Mutating a minibinder against an HTH gntR-type domain-containing protein

Target sequence: MYDKTNPVAQVRNRIVQGRGPPTRTHQPQRGSPMFQTSNALRRNVHSQVTDRVGSSIVRGEIGIGETLPPEMQICEMMDVSRTVVREAIRTLTGKGLIESRPKSGTRVRPAEQWNQLDPDVLRWHLETSDMDQYLAKLFQLRTAVEPAAAALAATHASEDDIALIRTGCDGMEAARTDEAFVAADITFHQAIYFATRNEFFWPIAQMFEITLRQSFAIAATGSHRPRALIEHRAVLDAIAAGDADAAREATVVLLAHSADDLVRIRGREFETAPRPARKR

Starting binder sequence: EDELERLFERLMRAVRRSRRLGRSGDDDDDDRRRLREDLADLYEEIAANGLSAYDFIFHFFRRVRRQ

Predicted complex (target, then binder):
């Protein structure tokens, strides 16, 4: 949605209007990137199988306790090699979604055994009709953690750490599009987690990035930007001053108003929305 | 990719400029304005390419922390 005058979009438009047969998309080789092309194709197909099966489990299309189709059948259904399917099965097992048992095949594990904070599992949840409920729960976790992260950042941040946080604030203020505003806002919050100088916060930042992208995209449709900018500056200023208590409190205020914005924009009306898949 | 590395170098330069300007009150309004314009362009490109803020910041911290 960024631009109607994008030169790439203009070229694509001409190609569509002058359309040849679908076989025109068959590409000749581009020099000698054979290893790169083969490697990239293998990774894409593995990710597609993992995503297809994983999202089916999270949506409840393959129910808890159900057995997955046999590997050969998955190979046929998805037109992929047995190696690709085995790698996808291993990946999903590592995320806690499935388990293999001798003579019983591969079954979907109870949801309480899933790695709920795995980035792919989170993404699959956020692609369901239950997205608003998951965003609200993840926001509760963020509210418990991020003020403490800001307080630690105020104590441990280097001048370079503070400068990175500031580029997020300045980027939000200078942003010309909603998408750029969101990207800068994400950078601001992520930079705070890194500024704690505690590596156990860094995986938490990674986990939250998916949630932040969805929440901030929603907020961009109806938030009060001048207030948001003031609140982000208050957090930055407290961190730059080395004031842990002020950083904590400013972050509590920022998060409370962000939560209010999400409720106002999405509302409680979404709590009664129909949901074909129910298992979480 | 080369695009990711180019954007990272721009972020690194913006951080260094921000650090310098953050210590000198209102001494260079033109420099602050140029930095804001560069940041606006940078975040537009980050957004347009769908790039992960976590990956940029993680890469940034590995380099800055060693330095």
């Amino acid at each position: 949605m960024y631009d109607k005058t994008n030169p790439v979009a203009q070229v694509r438009n001409r190609i569509v209007q002058g359309r040849g047969p679908p076989t025109r998309t068959h590409q000749p080789q581009r020099g000698s990137p054979m290893f790169q092309t083969s490697n990239a194709l293998r990774r894409n197909v593995h990710s597609q199988v993992t995503d297809r099966v994983g999202s089916s489990i999270v949506r409840g299309e393959i129910g808890i306790g159900e057995t997955l189709p046999p590997e050969m059948q998955i190979c046929e259904m998805m037109d992929v090699s047995r190696t690709v399917v085995r790698e996808a099965i291993r990946t999903l097992t590592g995320k806690g979604l499935i388990e293999s048992r001798p003579k019983s095949g591969t079954r979907v594990r109870p949801a309480e055994q899933w790695n709920q904070l795995d980035p792919d599992v989170l993404r699959w949840h956020l692609e369901t009709s239950d997205m608003d409920q998951y965003l609200a729960k993840l926001f509760q976790l963020r509210t418990a953690v991020e003020p403490a992260a800001a307080a630690l950042a105020a104590t441990h941040a280097s001048e370079d750490d503070i400068a990175l946080i500031r580029t997020g604030c300045d980027g939000m203020e200078a942003a010309r599009t909603d998408e750029a505003f969101v990207a800068a806002d994400i950078t601001f919050h992520q930079a705070i987690y890194f500024a704690t100088r505690n590596e156990f916060f860094w995986p938490i930042a990674q986990m939250f990035e998916i949630t932040l992208r969805q929440s901030f995209a929603i907020a961009a449709t109806g938030s009060h930007r001048p207030r948001a900018l003031i609140e982000h500056r208050a957090v930055l200023d407290a961190i730059a001053a080395g004031d842990a208590d002020a950083a904590r409190e400013a972050t509590v205020v920022l998060l409370a108003h962000s939560a209010d914005d999400l409720v106002r924009i999405r509302g409680r009306e979404f709590e009664t929305a129909p949901r074909p898949a129910r298992k979480r | 990719e080369d695009e990711l590395e180019r954007l990272f170098e721009r972020l690194m330069r913006a951080v260094r400029r921000s650090r310098r300007l953050g210590r000198s009150g209102d001494d260079d309004d033109d420099d602050r304005r140029r930095l804001r314009e560069d940041l606006a362009d940078l975040y537009e490109e980050i957004a347009a390419n769908g790039l992960s803020a976590y990956d940029f910041i993680f890469h940034f911290f590995r380099r800055v922390r060693r330095q």

All structures and effects described here were predicted, and none rests on a binding measurement.

Round 1 combined Y43F and F60W. The binder's Tyr43, on helix 2, hydrogen-bonded to the target's Thr167 and lay against Gly171, Ala180, Ala183, Ala184 and Thr187, while its Phe60, on helix 3, touched target Leu164. The pair was predicted to be tolerated, and the starting design remained the running best. Phe43 kept the packing without the hydrogen bond, suggesting that the ring mattered more than the hydroxyl. Trp60 additionally reached target Asp160.

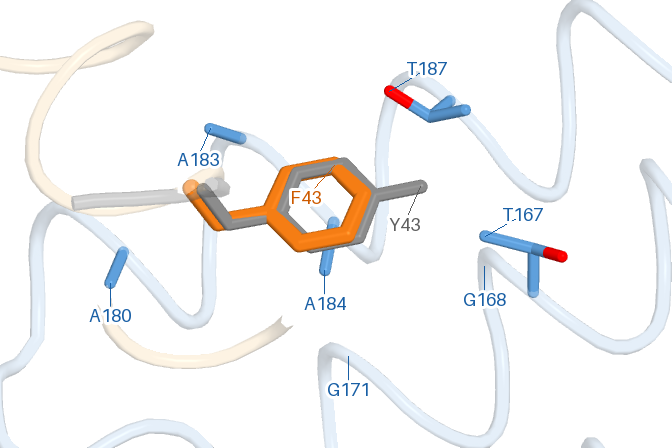
Y43F beside target Thr167, Gly171, Ala180 and Ala184, with the old side chain gray, the new one orange and target residues blue. The close-ups each come from a single predicted structure, whose polar contacts are dashed; the text counts only contacts that most of the models share.

In round 2, S52D replaced a binder loop serine hydrogen-bonded to target Glu209, and R65M replaced a helix 3 arginine near the like-charged target Arg197. The ranking was essentially unchanged, so neither was kept. In a shifted pose, Asp52 had no stable contact, while Met65 met target Phe194 and Arg197. Relief of one repulsion may have been offset by losing the serine's hydrogen bond.

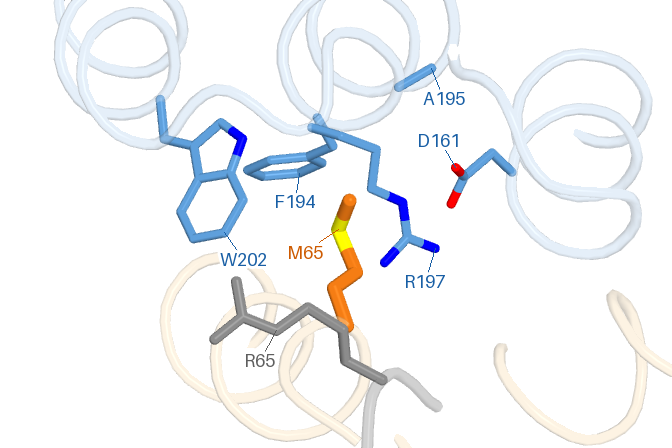
R65M with target Phe194, Arg197 and Trp202.

Round 3 brought I57V and F58M to helix 3. Binder Ile57 had touched target Leu164, Thr187, Gln190, Ala191 and Phe194, and binder Phe58 had touched Phe194 and Trp202. Predicted affinity increased, making this the running best. Val57 retained Leu164, Gln190 and Phe194, Met58 retained Phe194, and the binder's Tyr54 gained target Gln190. Smaller or more flexible side chains may have seated the helix better, though neither mutation was tested alone.

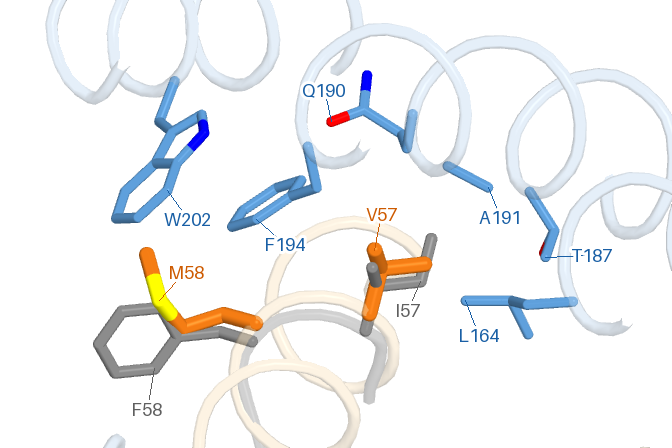
I57V and F58M near target Leu164, Gln190, Phe194 and Trp202, with the old binder laid onto the new pose.

Round 4 tried L39F and F61W. On helix 2, binder Leu39 rested on target Thr167 and Asp170; on helix 3, Phe61 rested on target Phe194, Arg197 and Trp202. The design ranked level with the running best and was set aside. Phe39 kept the same partners and Trp61 lost Arg197, so the extra bulk apparently offered little.

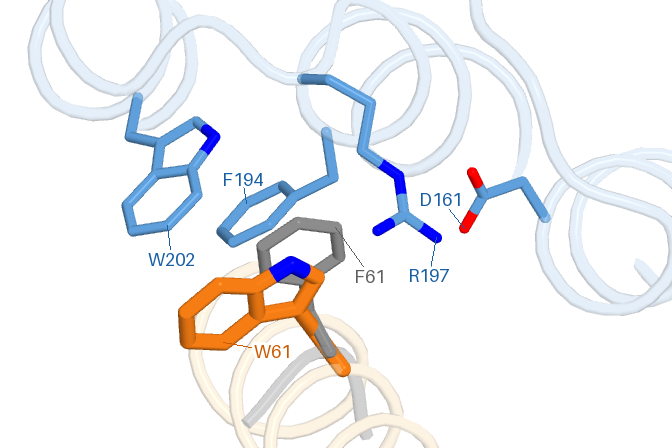
F61W with target Phe194, Arg197 and Trp202.

Round 5 paired D41W with Y43M on helix 2. Binder Asp41 had formed a salt bridge with target Arg176, and Tyr43 had covered the patch around target Gly171. This design ranked lower and was dropped. The pose moved, Trp41 found no lasting partner, and Met43 lacked the contacts with target Ala183 and Thr187. Losing either the charge pair or the ring could explain the decline.

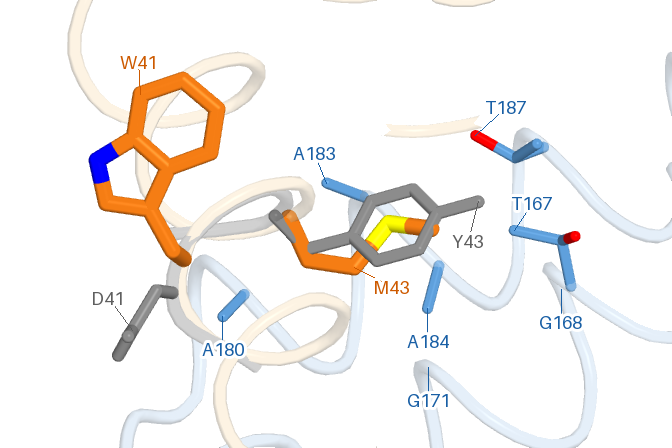
Y43M and D41W, with target Thr167, Gly171, Ala183 and Thr187 drawn.

A40V and I46V followed in round 6, also on helix 2. The binder's Ala40 sat against target Ala174, and its Ile46 only grazed target Ala183. The combination was predicted to be damaging and was discarded. Val46 still grazed Ala183 and Val40 added target Arg176, but binder Arg36 lost its salt bridges to target Asp170 and Glu173. A branched residue at position 40 may have nudged the helix, and valine is also a poorer helix former than alanine.

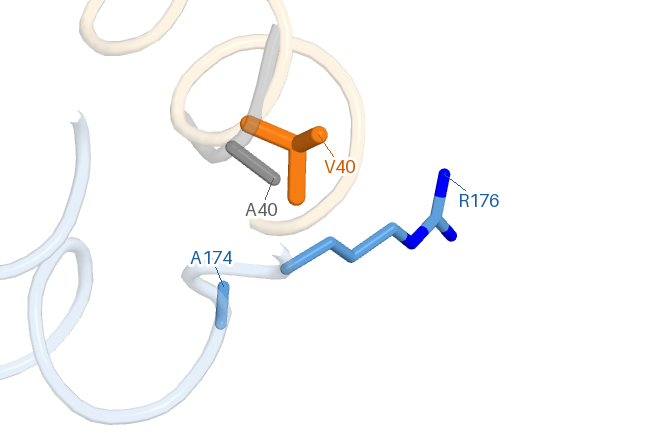
A40V beside target Ala174 and Arg176.

Round 7 made E1D, at a binder terminus with no steady target contact, and Y43G, at the ring lying over target Gly171 and the nearby alanines. Predicted affinity decreased sharply, and the running best stood. Asp1 stayed clear of the target, while Gly43 scarcely reached target Ala180 and Ala183. Position 43 was the likely cause, since glycine leaves that patch uncovered and tends to destabilize helices.

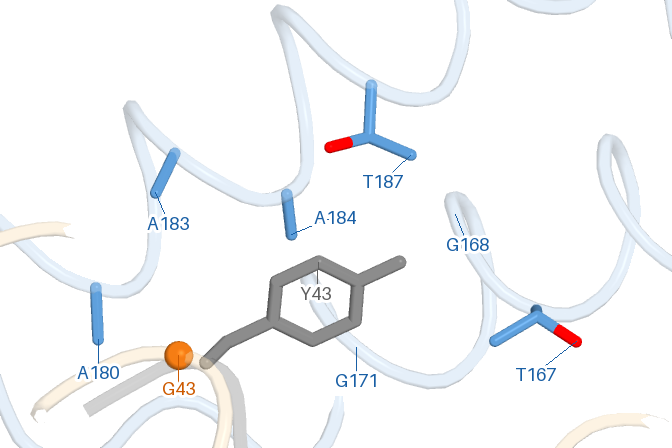
Y43G with target Gly171, Ala180, Ala183 and Ala184.

Round 8 introduced Y54F and F56H on helix 3. Binder Tyr54 touched target Gln190, Phe194, Trp202, Ala205 and Gln206, and its backbone hydrogen-bonded to Glu209; binder Phe56 had no regular target partner. The variant ranked lower and was not kept. Phe54 lost Trp202, Ala205 and the backbone bond, and His56 just brushed target Thr187. The hydroxyl may have helped position the ring, although histidine could also have disturbed the binder's own packing.

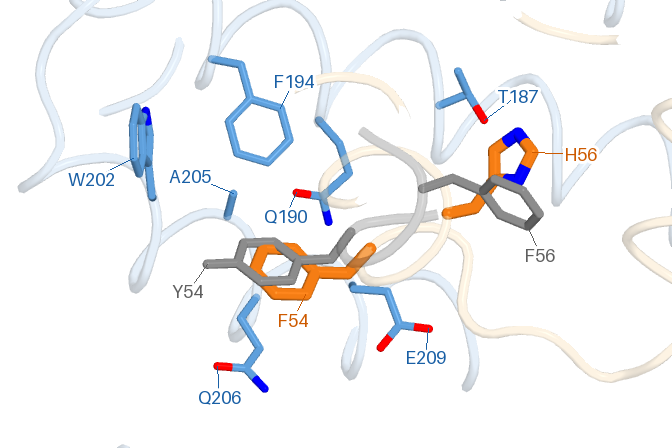
Y54F and F56H near target Thr187, Phe194, Ala205 and Glu209.

In round 9, Y43L altered the binder ring spanning target Thr167 to Thr187, and M58L altered a binder contact with target Phe194. The pair was predicted to be severely damaging and was dropped. Leu58 still met Phe194, but in the shifted pose Leu43 missed both threonines. Together with the earlier phenylalanine, methionine and glycine variants, this suggested that the patch suits a broad, flat ring, though Leu58 may have shared the blame.

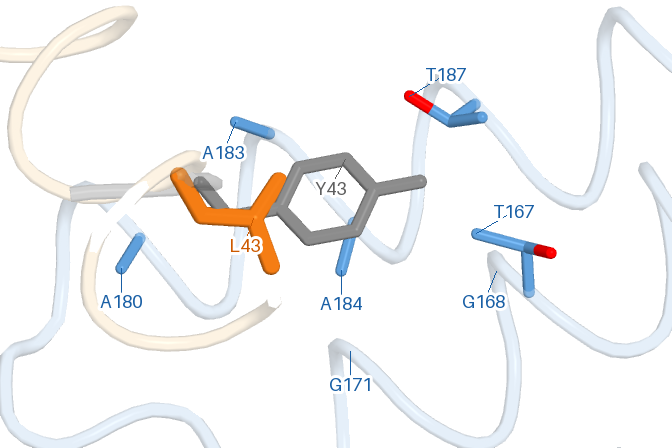
Y43L with target Thr167, Gly171, Ala184 and Thr187.

Round 10 combined L11F and R65E. Binder Leu11, on helix 1, leaned on target Leu164, while binder Arg65 now only skimmed target Trp202. The mutations were predicted to be advantageous, and both joined the running best. The pose adjusted, with Phe11 still on Leu164, binder Val15 gaining target Thr167, and Glu65 forming a salt bridge with target Arg197. The new charge pair is a plausible reason, particularly as neutral methionine had shown no gain there, but the larger Phe11 may also have contributed.

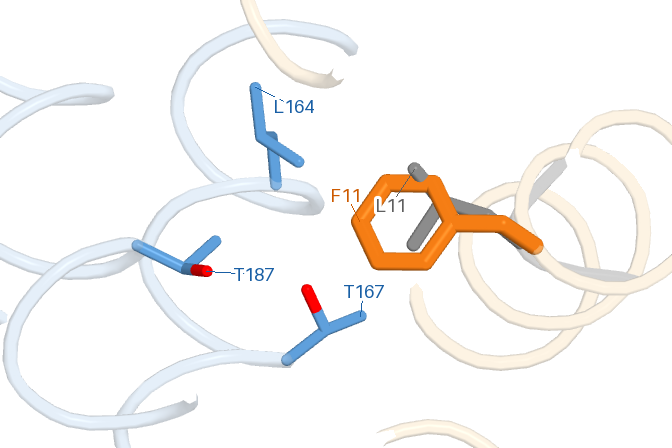
L11F with target Leu164, Thr167 and Thr187.

Round 11 joined R36Q to F61W. Binder Arg36, on helix 2, now rested on target Ala174, and Phe61 still met target Phe194, Arg197 and Trp202. Predicted affinity held steady, and the running best was retained. The pose shifted, Gln36 made only glancing contacts, and Trp61 again lost Arg197. Arg36 therefore seemed dispensable in this design.

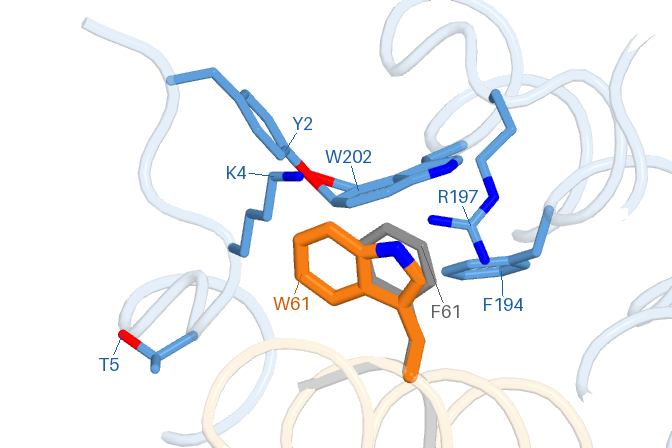
F61W near target Phe194, Arg197 and Trp202, with the old binder laid onto the new pose.

Round 12 tested L4F and L39Y. The binder's Leu4, on helix 1, touched Phe35 in a target loop, and its Leu39 touched target Thr167 and Asp170. The result ranked lower and was discarded. Tyr39 kept those partners, but Phe4 lost its contact. As the pose moved, binder Val15 came off target Ala163 and Leu164, and binder Arg19 stopped packing against target Glu159. Since phenylalanine had been tolerated at position 39, either the added hydroxyl or Phe4 may have unseated helix 1.

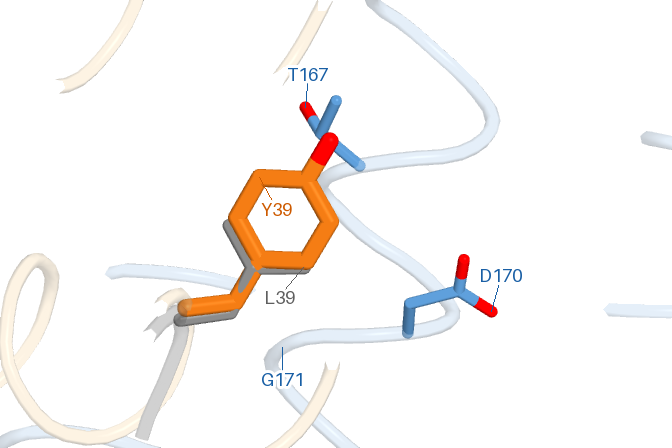
L39Y with target Thr167, Asp170 and Gly171.

In round 13, R23E changed a binder loop residue without a steady target contact, and R36Y changed the arginine resting on target Ala174. The pair was predicted to be tolerated but was not adopted. In a shifted pose, Glu23 grazed target Glu159, and Tyr36 hydrogen-bonded to target Asp170, Glu173 and Arg233. These bonds brought no evident gain, perhaps because exposed polar groups bond nearly as well with water.

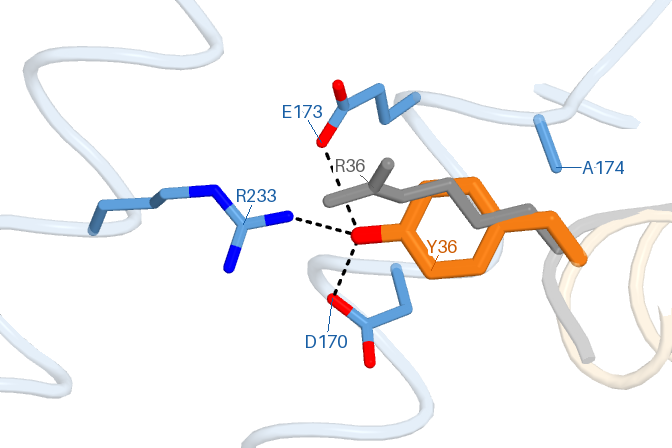
R36Y with target Asp170, Glu173, Ala174 and Arg233.

Round 14 made R23A in the same loop and A53P at the start of helix 3. Binder Ala53 had touched target Ile186 and Thr187 and made a backbone hydrogen bond to Glu209. The design ranked about equal, leaving the running best in place. The pose changed, Ala23 skimmed target Arg166, and Pro53 met target Ala183 and Ile186. Proline cannot donate a backbone hydrogen bond, but it fits well at the start of a helix, which may have compensated.

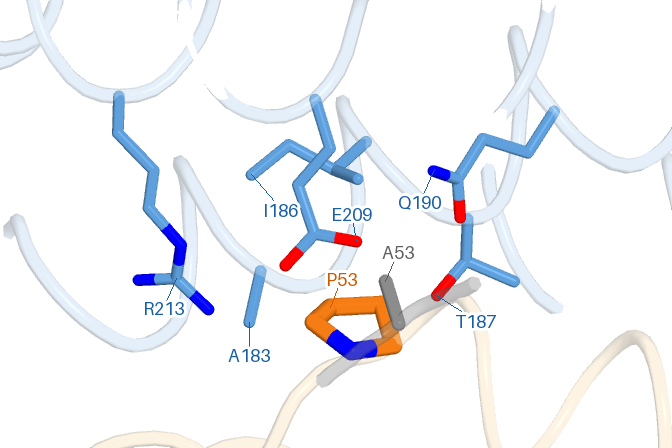
A53P near target Ala183, Ile186 and Glu209, with the old binder laid onto the new pose.

Round 15 paired S18H with M58E. Binder Ser18, on helix 1, lightly touched target Ala163, Arg166, Thr167 and Asp170, while binder Met58 lay on target Phe194. Predicted affinity decreased steeply, and both were rejected. His18 packed against the serine's neighbors and hydrogen-bonded to Thr167 and Asp170, and Glu58 stayed against Phe194. Placing a charge on that hydrophobic ring was probably costly, although the histidine might also have forced the accompanying change in pose.

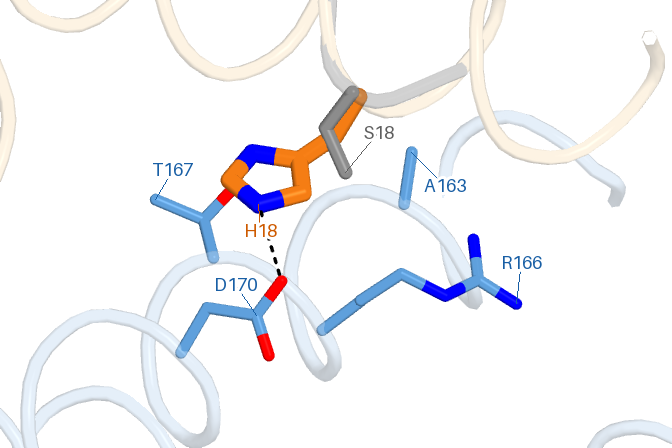
S18H with target Ala163, Arg166, Thr167 and Asp170.

Round 16 combined L4Q and Y54F. Binder Leu4 touched target Phe35, and binder Tyr54 touched target Phe194, Ala205 and Gln206, with its backbone bonded to Glu209. The pair ranked lower and was not carried forward. Gln4 lost Phe35, while Phe54 kept its packing but bonded through its backbone to target Gln190 instead. Each position had now appeared in two lower-ranked designs, hinting that leucine and tyrosine were preferred, though neither effect was isolated.

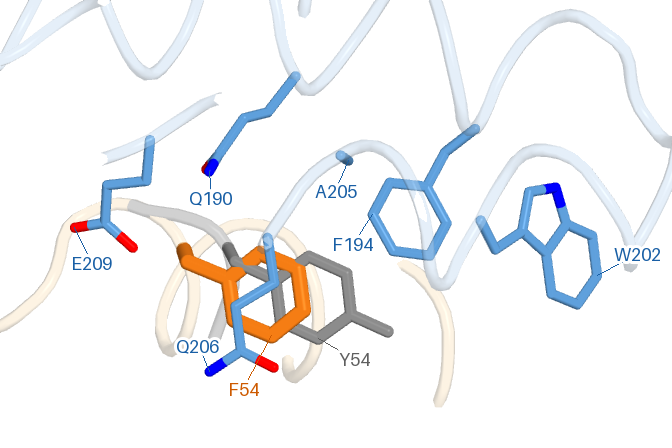
Y54F with target Gln190, Phe194, Ala205, Gln206 and Glu209.

The best design overall came from round 10. It carried L11F, I57V, F58M and R65E, ranked higher than the start and had a confidently predicted interface.

Final binder sequence: EDELERLFERFMRAVRRSRRLGRSGDDDDDDRRRLREDLADLYEEIAANGLSAYDFVMHFFRRVERQ

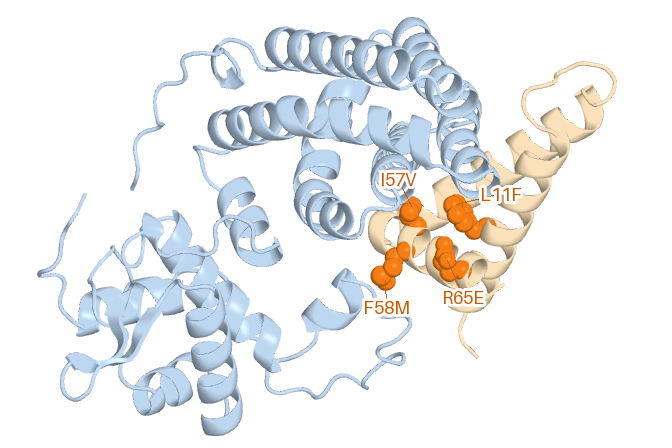
The whole final complex, with the target pale blue, the binder pale orange and the side chains that differ from the start as orange spheres.

For this target, the predictions favor an aromatic ring at binder position 43, over the small target residues Gly171, Ala180, Ala183 and Ala184. They also favor hydrophobic cover for target Leu164 and Phe194, supplied by binder Phe11, Val15, Val57, Met58, Phe60 and Phe61, with Tyr54 alongside and Leu4 against target Phe35. Around this core, the best model matched charges: binder Arg19 with target Glu159 and Asp160, binder Asp41 and Glu44 with target Arg176, and binder Glu65 with target Arg197. Binder positions 23 and 36 appeared permissive, and larger rings at 60 and 61 brought no predicted gain. Because mutations came in pairs, the cautions are inferences, but the predictions weigh most against a non-aromatic residue at 43 and the pairing of a charge at 58 with a bulkier residue at 18, and less strongly against replacing Leu4 or Tyr54.